Researcher: The target is a bacterial YdhG-like domain-containing protein: MATGQSAPTTIDAYIDGFPNDVRAILRRIRTAVKEAAPEAEEAIKYGIPTFVLHGNLVHFAAFRHHIGFYPAPSGIDHFKDALSAYARAKGSVRFPLDTPIPYELIKRIVRFRVTENTTRKAPKKTATTTAKRTSTTTSKTTSKTTSKKAPTRPRKNTE

The starting design is a 92-residue minibinder: SEELKKEILKQISELEKALKEKGADPGYRIEVLKKAVKNDEDVYLALMIVLFQNFDIIKEHPEIQKIAQKIADLAIEAFGGFPIDVEKYLNQ

Computed backbone of the complex, before any changes:
């Protein structure tokens, strides 16, 4: 990572700024988050890797002696028993680099956060999934991408 | 409040100055922290990033730890959160 020049703008760029052994850990954490939250988007916020799904989902960062993991206060509180061996603060937990990183626990925490964010953003503004009534004829050149897929309603069609 | 934010921003500037006087370069992370205060974002997260990124220097300088502790205490007052002992968390 270039010093003093600019923040990284992608998770790849962030990871590239670390030694090989830390890069490997960061890539595995990234993979674990993607597996648990396949619809989340990657971002950089606070200068660190961030996943977004209906708002911030989790952040993580590498430091000299630990990984900081930031699944919001609810993610820490809900898993407090499983996290009892680790240093914690509100919304954060530290995983020492000199012990195995608990990738399966990370996935469990991320899945909880996905459920929490998705339930808070439950779709209630537009058509429900009950209709699939319109035939899906894509013969128009003026087609547009409507992304109401959460495939629920066929159609009447409904749309 | 606005008064608390102003005081926090002042202390962040003192933190940056103190770090630079000891040879650290906090770089963009100071601006990230200032932005978090101004935008009502997660000031604790942004502060911890600055502290752990500059760990060796901050660990050795109690006067810098005091500035960081003041920022943490003011952030609790302004934004809520758990009390945090900066010295303890730097030494874990």
């Amino acid at each position: 990572m270039a010093t003093g020049q600019s923040a990284p703008t992608t998770i790849d760029a962030y990871i590239d700024g670390f030694p090989n052994d830390v890069r490997a850990i960061l890539r595995r954490i990234r993979t674990a988050v993607k597996e648990a939250a396949p619809e989340a988007e990657e971002a950089i916020k606070y200068g660190i890797p961030t996943f977004v799904l209906h708002g911030n989902l989790v952040h993580f960062a590498a430091f000299r002696h630990h990984i900081g993991f930031y699944p919001a206060p609810s993610g820490i509180d809900h898993f407090k028993d499983a996290l009892s061996a680790y240093a914690r603060a509100k919304g954060s937990v530290r995983f020492p680099l000199d012990t195995p990183i608990p990738y399966e626990l990370i996935k469990r925490i991320v899945r909880f956060r996905v459920t929490e964010n998705t339930t808070r953003k439950a779709p209630k503004k537009t058509a429900t999934t009950t209709a699939k009534r319109t035939s899906t004829t894509t013969s128009k050149t003026t087609s547009k991408t409507t992304s109401k897929k959460a495939p629920t309603r066929p159609r009447k069609n409904t749309e | 409040s606005e008064e608390l934010k102003k005081e926090i921003l002042k202390q962040i500037s003192e933190l940056e100055k103190a770090l630079k006087e000891k040879g650290a370069d906090p770089g963009y992370r100071i601006e990230v922290l200032k932005k978090a205060v101004k935008n009502d974002e997660d000031v604790y997260l942004a502060l911890m990033i600055v502290l752990f990124q500059n760990f060796d220097i901050i660990k050795e300088h109690p006067e810098i730890q005091k500035i960081a502790q003041k920022i943490a205490d003011l952030a609790i007052e302004a934004f809520g959160g758990f009390p945090i002992d900066v010295e303890k968390y730097l030494n874990q």

Where does it sit on the target?

Modeller: It covers strands bearing target Ile48, His59, His66, Tyr70 and Arg94, along with the N-terminal segment and the loops around Tyr46, Phe63 and Ala89. All structures and binding effects here are computed from modelled interfaces, not measured.

Researcher: The first round is Asp25Glu. What happens?

Modeller: It is predicted to be strongly deleterious. Binder Asp25 lies in a loop and only grazes target Gly4, yet the glutamate variant cannot be placed reliably on the target. The substitution keeps the charge and adds just a methylene group, and so faint a contact does not explain the loss. Asp25 stays.

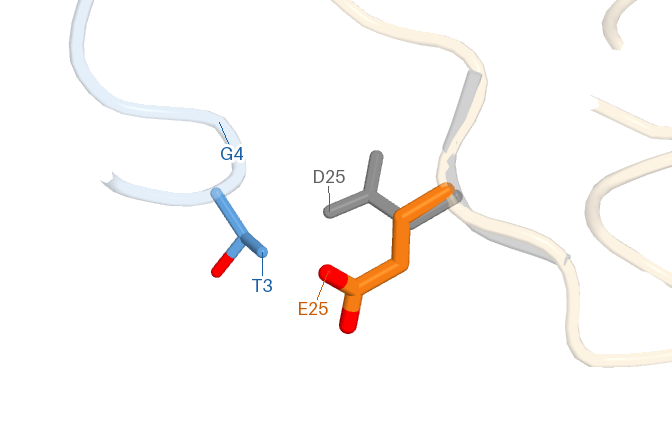
Asp25Glu is laid onto the earlier pose, with the old side chain in gray, the new one in orange, and target Thr3 and Gly4 in blue. Here and below, any dashes link polar atoms that lie close in one sampled model; only those that persist from model to model count as bonds in the text.

Researcher: What about Arg29Phe?

Modeller: This is expected to enhance affinity. In the binder's second helix, Arg29 only brushes target Met1, whereas phenylalanine rests against target Gly47 and Ile48. Binder Tyr28 also gains contact with target Gly47. A nonpolar ring probably suits this uncharged patch better than a flexible, charged side chain. The variant becomes the parent sequence, the best design so far and the one on which further substitutions are made.

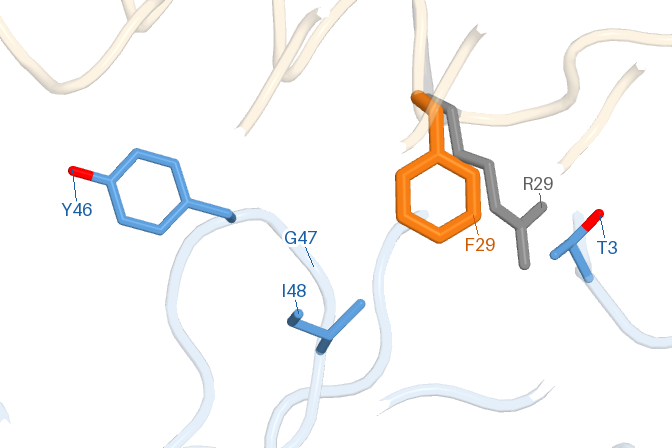
Arg29Phe is shown beside target Thr3, Tyr46, Gly47 and Ile48, with the old binder laid onto the new pose.

Researcher: How does Gly27Thr + Phe29Pro + Phe82Tyr compare with that parent sequence?

Modeller: It is expected to reduce affinity sharply, so none of it is kept. In the parent sequence, binder loop residues Gly27 and Phe82 respectively skim target Thr3 and lean on target Lys90, while binder Phe29 covers target Gly47 and Ile48. The variant has no dependable binding mode. Proline removes that ring and may distort the helix, but the three effects cannot be separated.

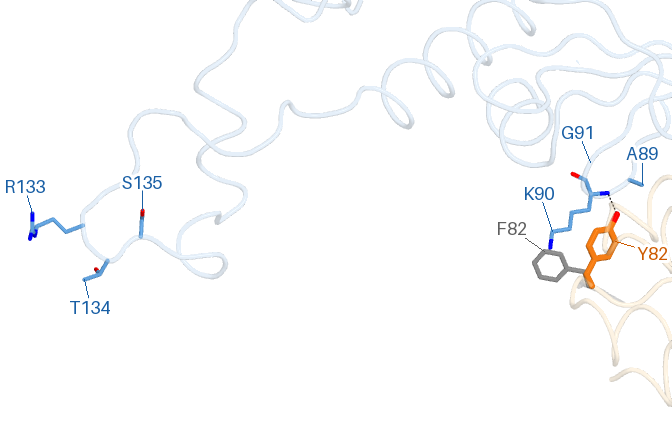
Phe82Tyr is shown with target residues including Ala89, Lys90 and Gly91.

Researcher: And Asp40Asn + Glu41Gly + Tyr44Arg?

Modeller: The combination is predicted to be beneficial, and all three enter the parent sequence. Binder loop position 40 has no persistent target contact before or after. Next to it, Glu41 lies against target Tyr46, which glycine hardly reaches. In the binder's third helix, Tyr44 grazes target Ala89 and Lys90, while arginine makes no lasting contact. These contacts do not explain the gain. A less negative charge or a more flexible loop might contribute, but no single substitution can take the credit.

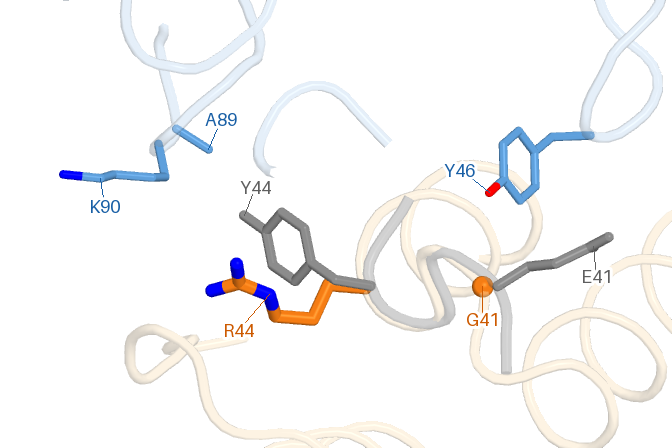
Glu41Gly and Tyr44Arg are shown with target Tyr46, Ala89 and Lys90.

Researcher: What does Asp56Ala do?

Modeller: It is expected to reduce affinity greatly. Binder Asp56, in the third helix, forms a salt bridge with target Arg64 and a hydrogen bond with target His65. Alanine can make neither, and binder Phe55 also loses its contact with that histidine. The carboxylate probably secures this part of the helix to the target loop, and it is retained.

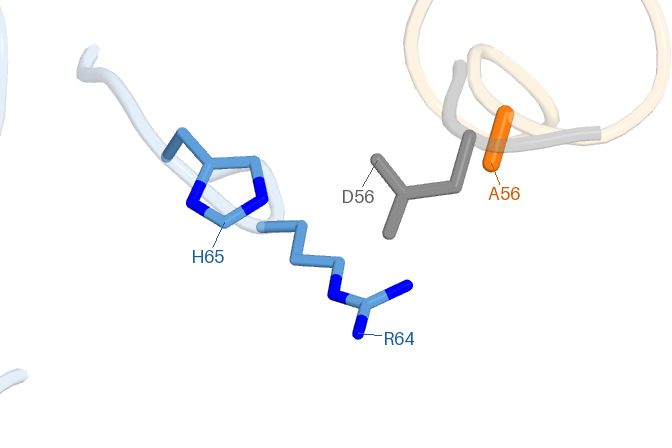
Asp56Ala is shown with target Arg64 and His65.

Researcher: The next round is Val32Met. How does it fare?

Modeller: It is predicted to be highly deleterious. Val32, in the binder's second helix, nestles against target Tyr46, and with methionine no convincing complex emerges. Both side chains are hydrophobic, so shape is the likely issue: the longer chain may not fit where compact valine does. The parent sequence is unchanged.

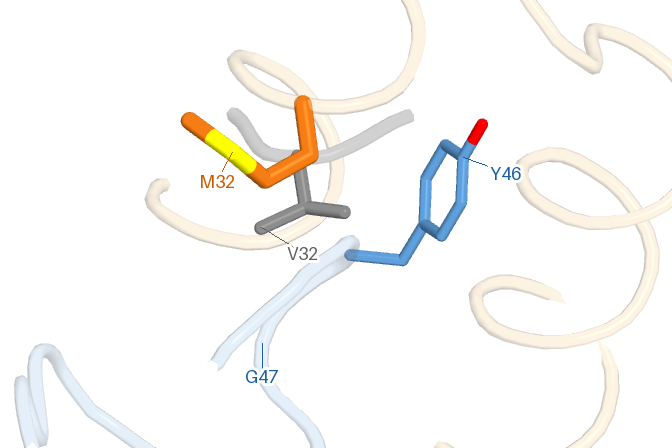
Val32Met is shown beside target Tyr46 and Gly47.

Researcher: What about Ile49Tyr?

Modeller: That substitution is expected to reduce affinity by a wide margin. From the binder's third helix, Ile49 meets a hydrophobic surface formed by target Ile48 and Phe63. With tyrosine, the binder's placement becomes uncertain. The large ring may crowd the interface, or its hydroxyl may be buried without a partner. Ile49 stays.

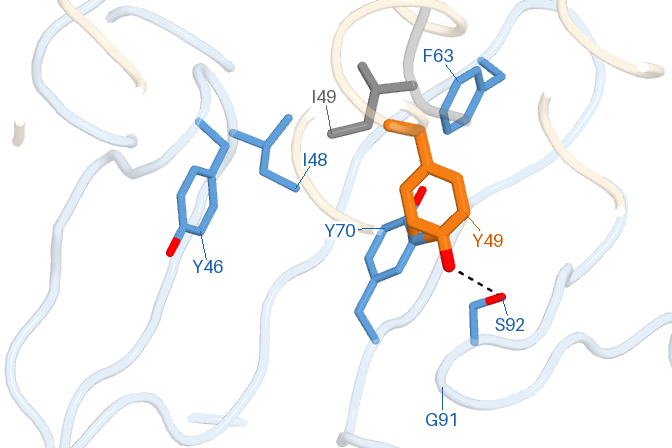
Ile49Tyr is shown among target residues including Tyr46, Ile48, Phe63 and Tyr70.

Researcher: And Tyr28His?

Modeller: It is predicted to be strongly deleterious and is not carried forward. Binder Tyr28, in the second helix, lies across target Ala2, Ser6, Ala7, Pro8 and Gly47, and hydrogen-bonds to the backbone of that glycine. Histidine touches only target Ser6, bonding to its backbone instead. Farther away, binder Phe52 gains target Gly68 and Tyr70, and binder Phe55 trades target His65 for Arg94, without making up the loss. The smaller, more polar ring probably matches this alanine and proline surface poorly.

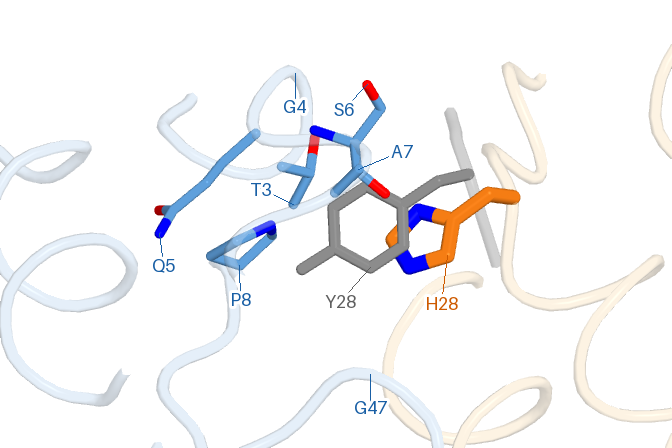
Tyr28His is shown with target Thr3 through Pro8 and Gly47.

Researcher: What happens with Tyr28Ser?

Modeller: This too is expected to reduce affinity greatly, so tyrosine remains. The variant finds no trustworthy position on the target. Serine is small and polar, and presumably cannot replace the ring's packing between the target's N-terminal segment and Gly47.

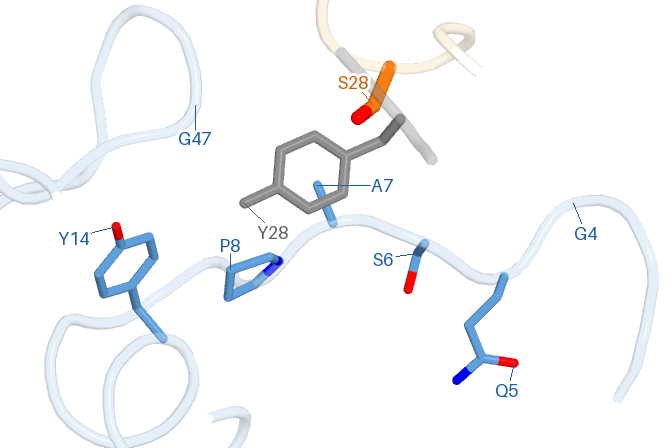
Tyr28Ser is shown with target Gly4 through Pro8, Tyr14 and Gly47.

Researcher: How about Tyr28Arg + Leu45Val + Gln92Tyr?

Modeller: Together they are predicted to be severely deleterious, and the parent sequence stands. Besides replacing binder Tyr28, the round shortens Leu45, which reaches from the third helix to target Tyr46, His59 and Tyr70. It also enlarges the binder's terminal Gln92, which rests on target Ala87. No reliable complex results. A charge at position 28 or looser packing at 45 could be responsible, but no substitution is isolated.

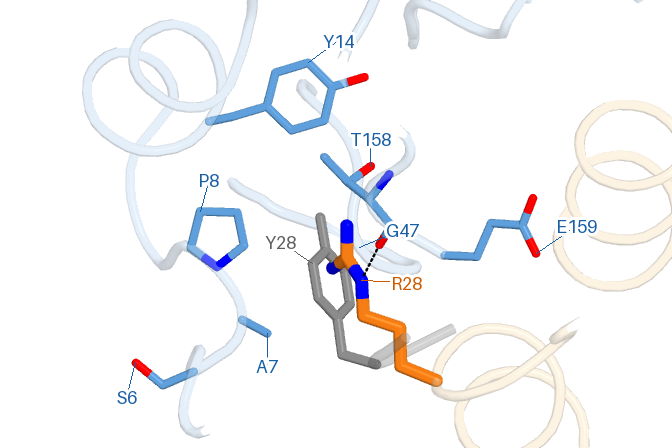
Tyr28Arg is shown with target residues including Ser6, Ala7, Pro8, Tyr14 and Gly47.

Researcher: And Tyr28Leu + Leu45Ile + Ile49Val?

Modeller: This set is expected to reduce affinity steeply and is dropped. It simultaneously alters the binder's contacts with the target's N-terminal segment, the aromatic cluster around Tyr46, and the Ile48 and Phe63 patch, leaving the binding mode unresolved. All the new side chains are hydrophobic, which suggests that size and branching also matter somewhere among these positions, though this round cannot say where.

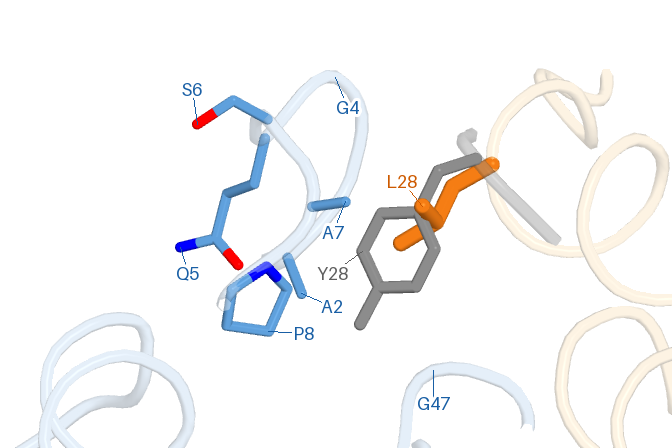
Tyr28Leu is shown with target Ala2, Gly4 through Pro8, and Gly47.

Researcher: What does Phe52Asp do?

Modeller: It is expected to enhance affinity, and it joins the parent sequence. Binder Phe52, in the third helix, sits against target Phe63, His66 and Arg94. Aspartate still touches target Phe63 and His66 and adds hydrogen bonds to His66 and Tyr70. Nearby, binder Met48 gains target Ala89, binder Ile49 gains target Tyr70, and binder Phe55 moves from target His65 to Arg94. Histidine and tyrosine can donate hydrogen bonds, so a carboxylate may satisfy polar groups that a phenyl ring cannot.

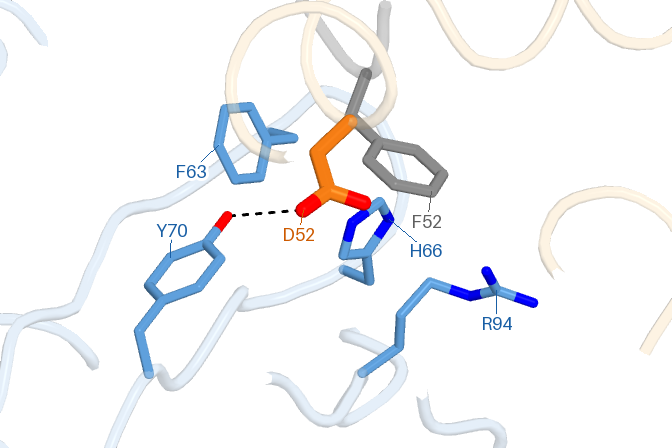
Phe52Asp is shown with target Phe63, His66, Tyr70 and Arg94.

Researcher: How does Tyr28Phe fare?

Modeller: It is predicted to be neutral, so the parent sequence keeps tyrosine. Binder Tyr28 now spans target Ala2, Gln5 through Pro8, and Gly47. Phenylalanine keeps only target Ala7 and Gly47 and cannot make the hydroxyl's backbone hydrogen bond. That bond apparently contributes little overall.

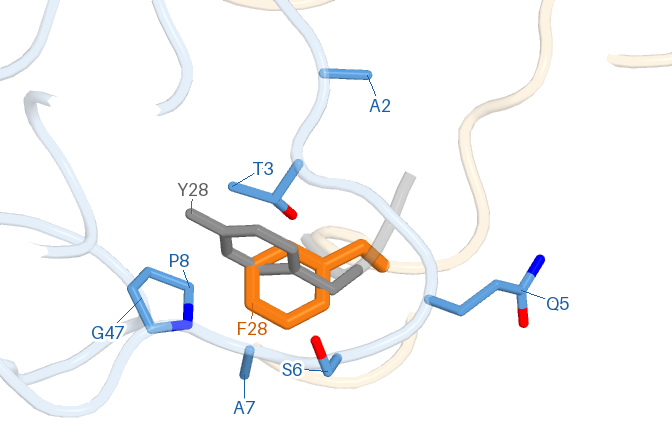
Tyr28Phe is shown with target Ala2, Thr3, Gln5 through Pro8, and Gly47.

Researcher: What about Tyr89Glu?

Modeller: This is predicted to be deleterious. Tyr89, in the binder's fifth helix, lies against target Arg88, Ala89 and Arg94, with both a backbone and a side-chain hydrogen bond to Arg94. Glutamate retains only the Ala89 contact and the backbone bond, and binder Gln92 loses its bond to the backbone of target Arg88. Binder Asp52 gains a salt bridge to target Arg94, and binder Phe55 meets target His66, but these do not compensate. Even beside arginines, a broad ring seems more useful here than a negative charge. Tyr89 stays.

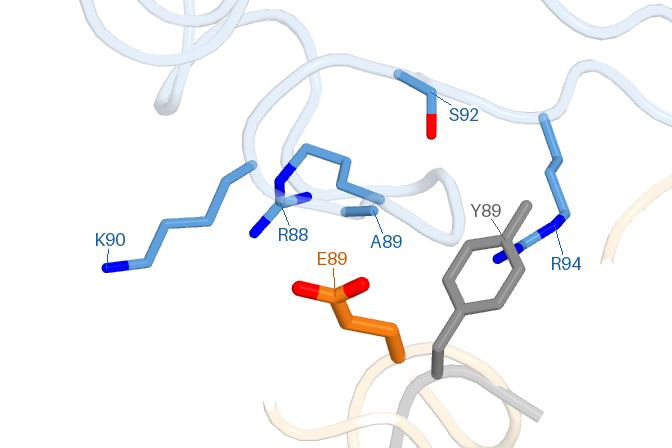
Tyr89Glu is shown with target Arg88, Ala89, Lys90, Ser92 and Arg94.

Researcher: And Tyr28Ile?

Modeller: It is predicted to be roughly neutral and is not adopted. Isoleucine gives up tyrosine's broad packing and hydrogen bond, merely brushing target Gln5, Ser6 and Gly47, so the contacts do not explain the tolerance. Among the single substitutions, phenylalanine and isoleucine are accepted while histidine and serine are not, which suggests that nonpolar bulk matters more than aromaticity. That inference is tentative, because the two pairs are made on different parent sequences, and leucine appears only in combination.

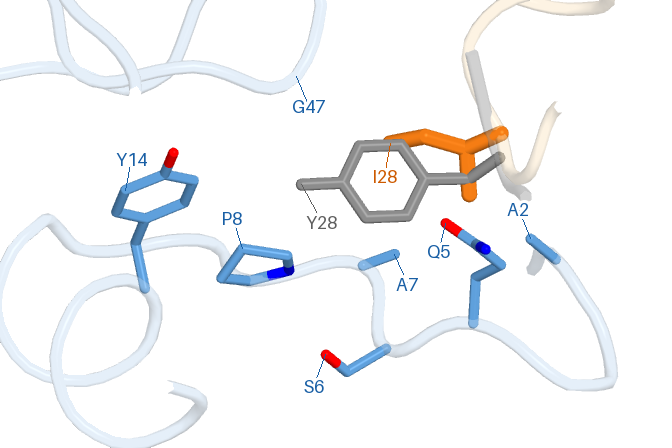
Tyr28Ile is shown with target Ala2, Gln5 through Pro8, Tyr14 and Gly47.

Researcher: Which design is best overall?

Modeller: The one carrying Arg29Phe + Asp40Asn + Glu41Gly + Tyr44Arg + Phe52Asp. Together these are expected to enhance affinity greatly over the start, and the interface is modelled with confidence.

Its sequence is: SEELKKEILKQISELEKALKEKGADPGYFIEVLKKAVKNNGDVRLALMIVLDQNFDIIKEHPEIQKIAQKIADLAIEAFGGFPIDVEKYLNQ

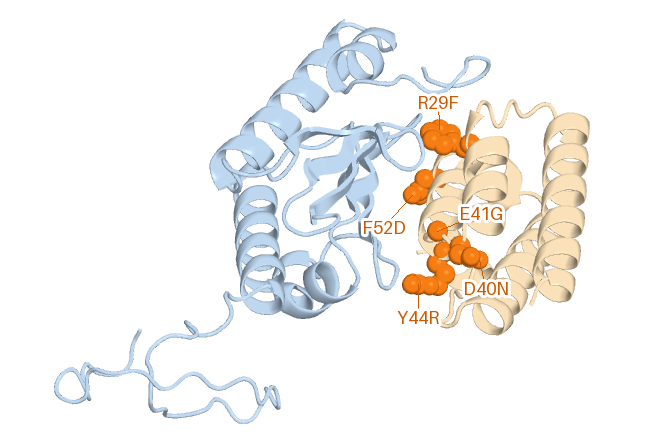
The whole final complex is shown with the target in pale blue, the binder in pale orange, and side chains that differ from the start as orange spheres.

Researcher: What does this target want from a binder?

Modeller: The predictions favor a closely fitted hydrophobic centre, with binder Val32 and Leu45 on target Tyr46, binder Ile49 against target Ile48, Phe63 and Tyr70, and binder Phe29 over target Gly47 and Ile48. Beside the target's N-terminal segment, they favor a bulky, largely nonpolar residue at binder position 28, whether tyrosine, phenylalanine or isoleucine.

Along the third helix they favor carboxylates with hydrogen-bond partners: binder Asp52 facing target His66 and Tyr70, and binder Asp56 facing the target's Arg64 and His65 loop. Binder Tyr89 is preferred against target Arg88 and Arg94, while binder Asn40, Gly41 and Arg44 are supported only as a group.

In the binder, the predictions argue against methionine at 32, tyrosine at 49, histidine or serine at 28, alanine at 56, and glutamate at 25 or 89. They also disfavor reshaping several central hydrophobic residues at once, even when each swap looks conservative.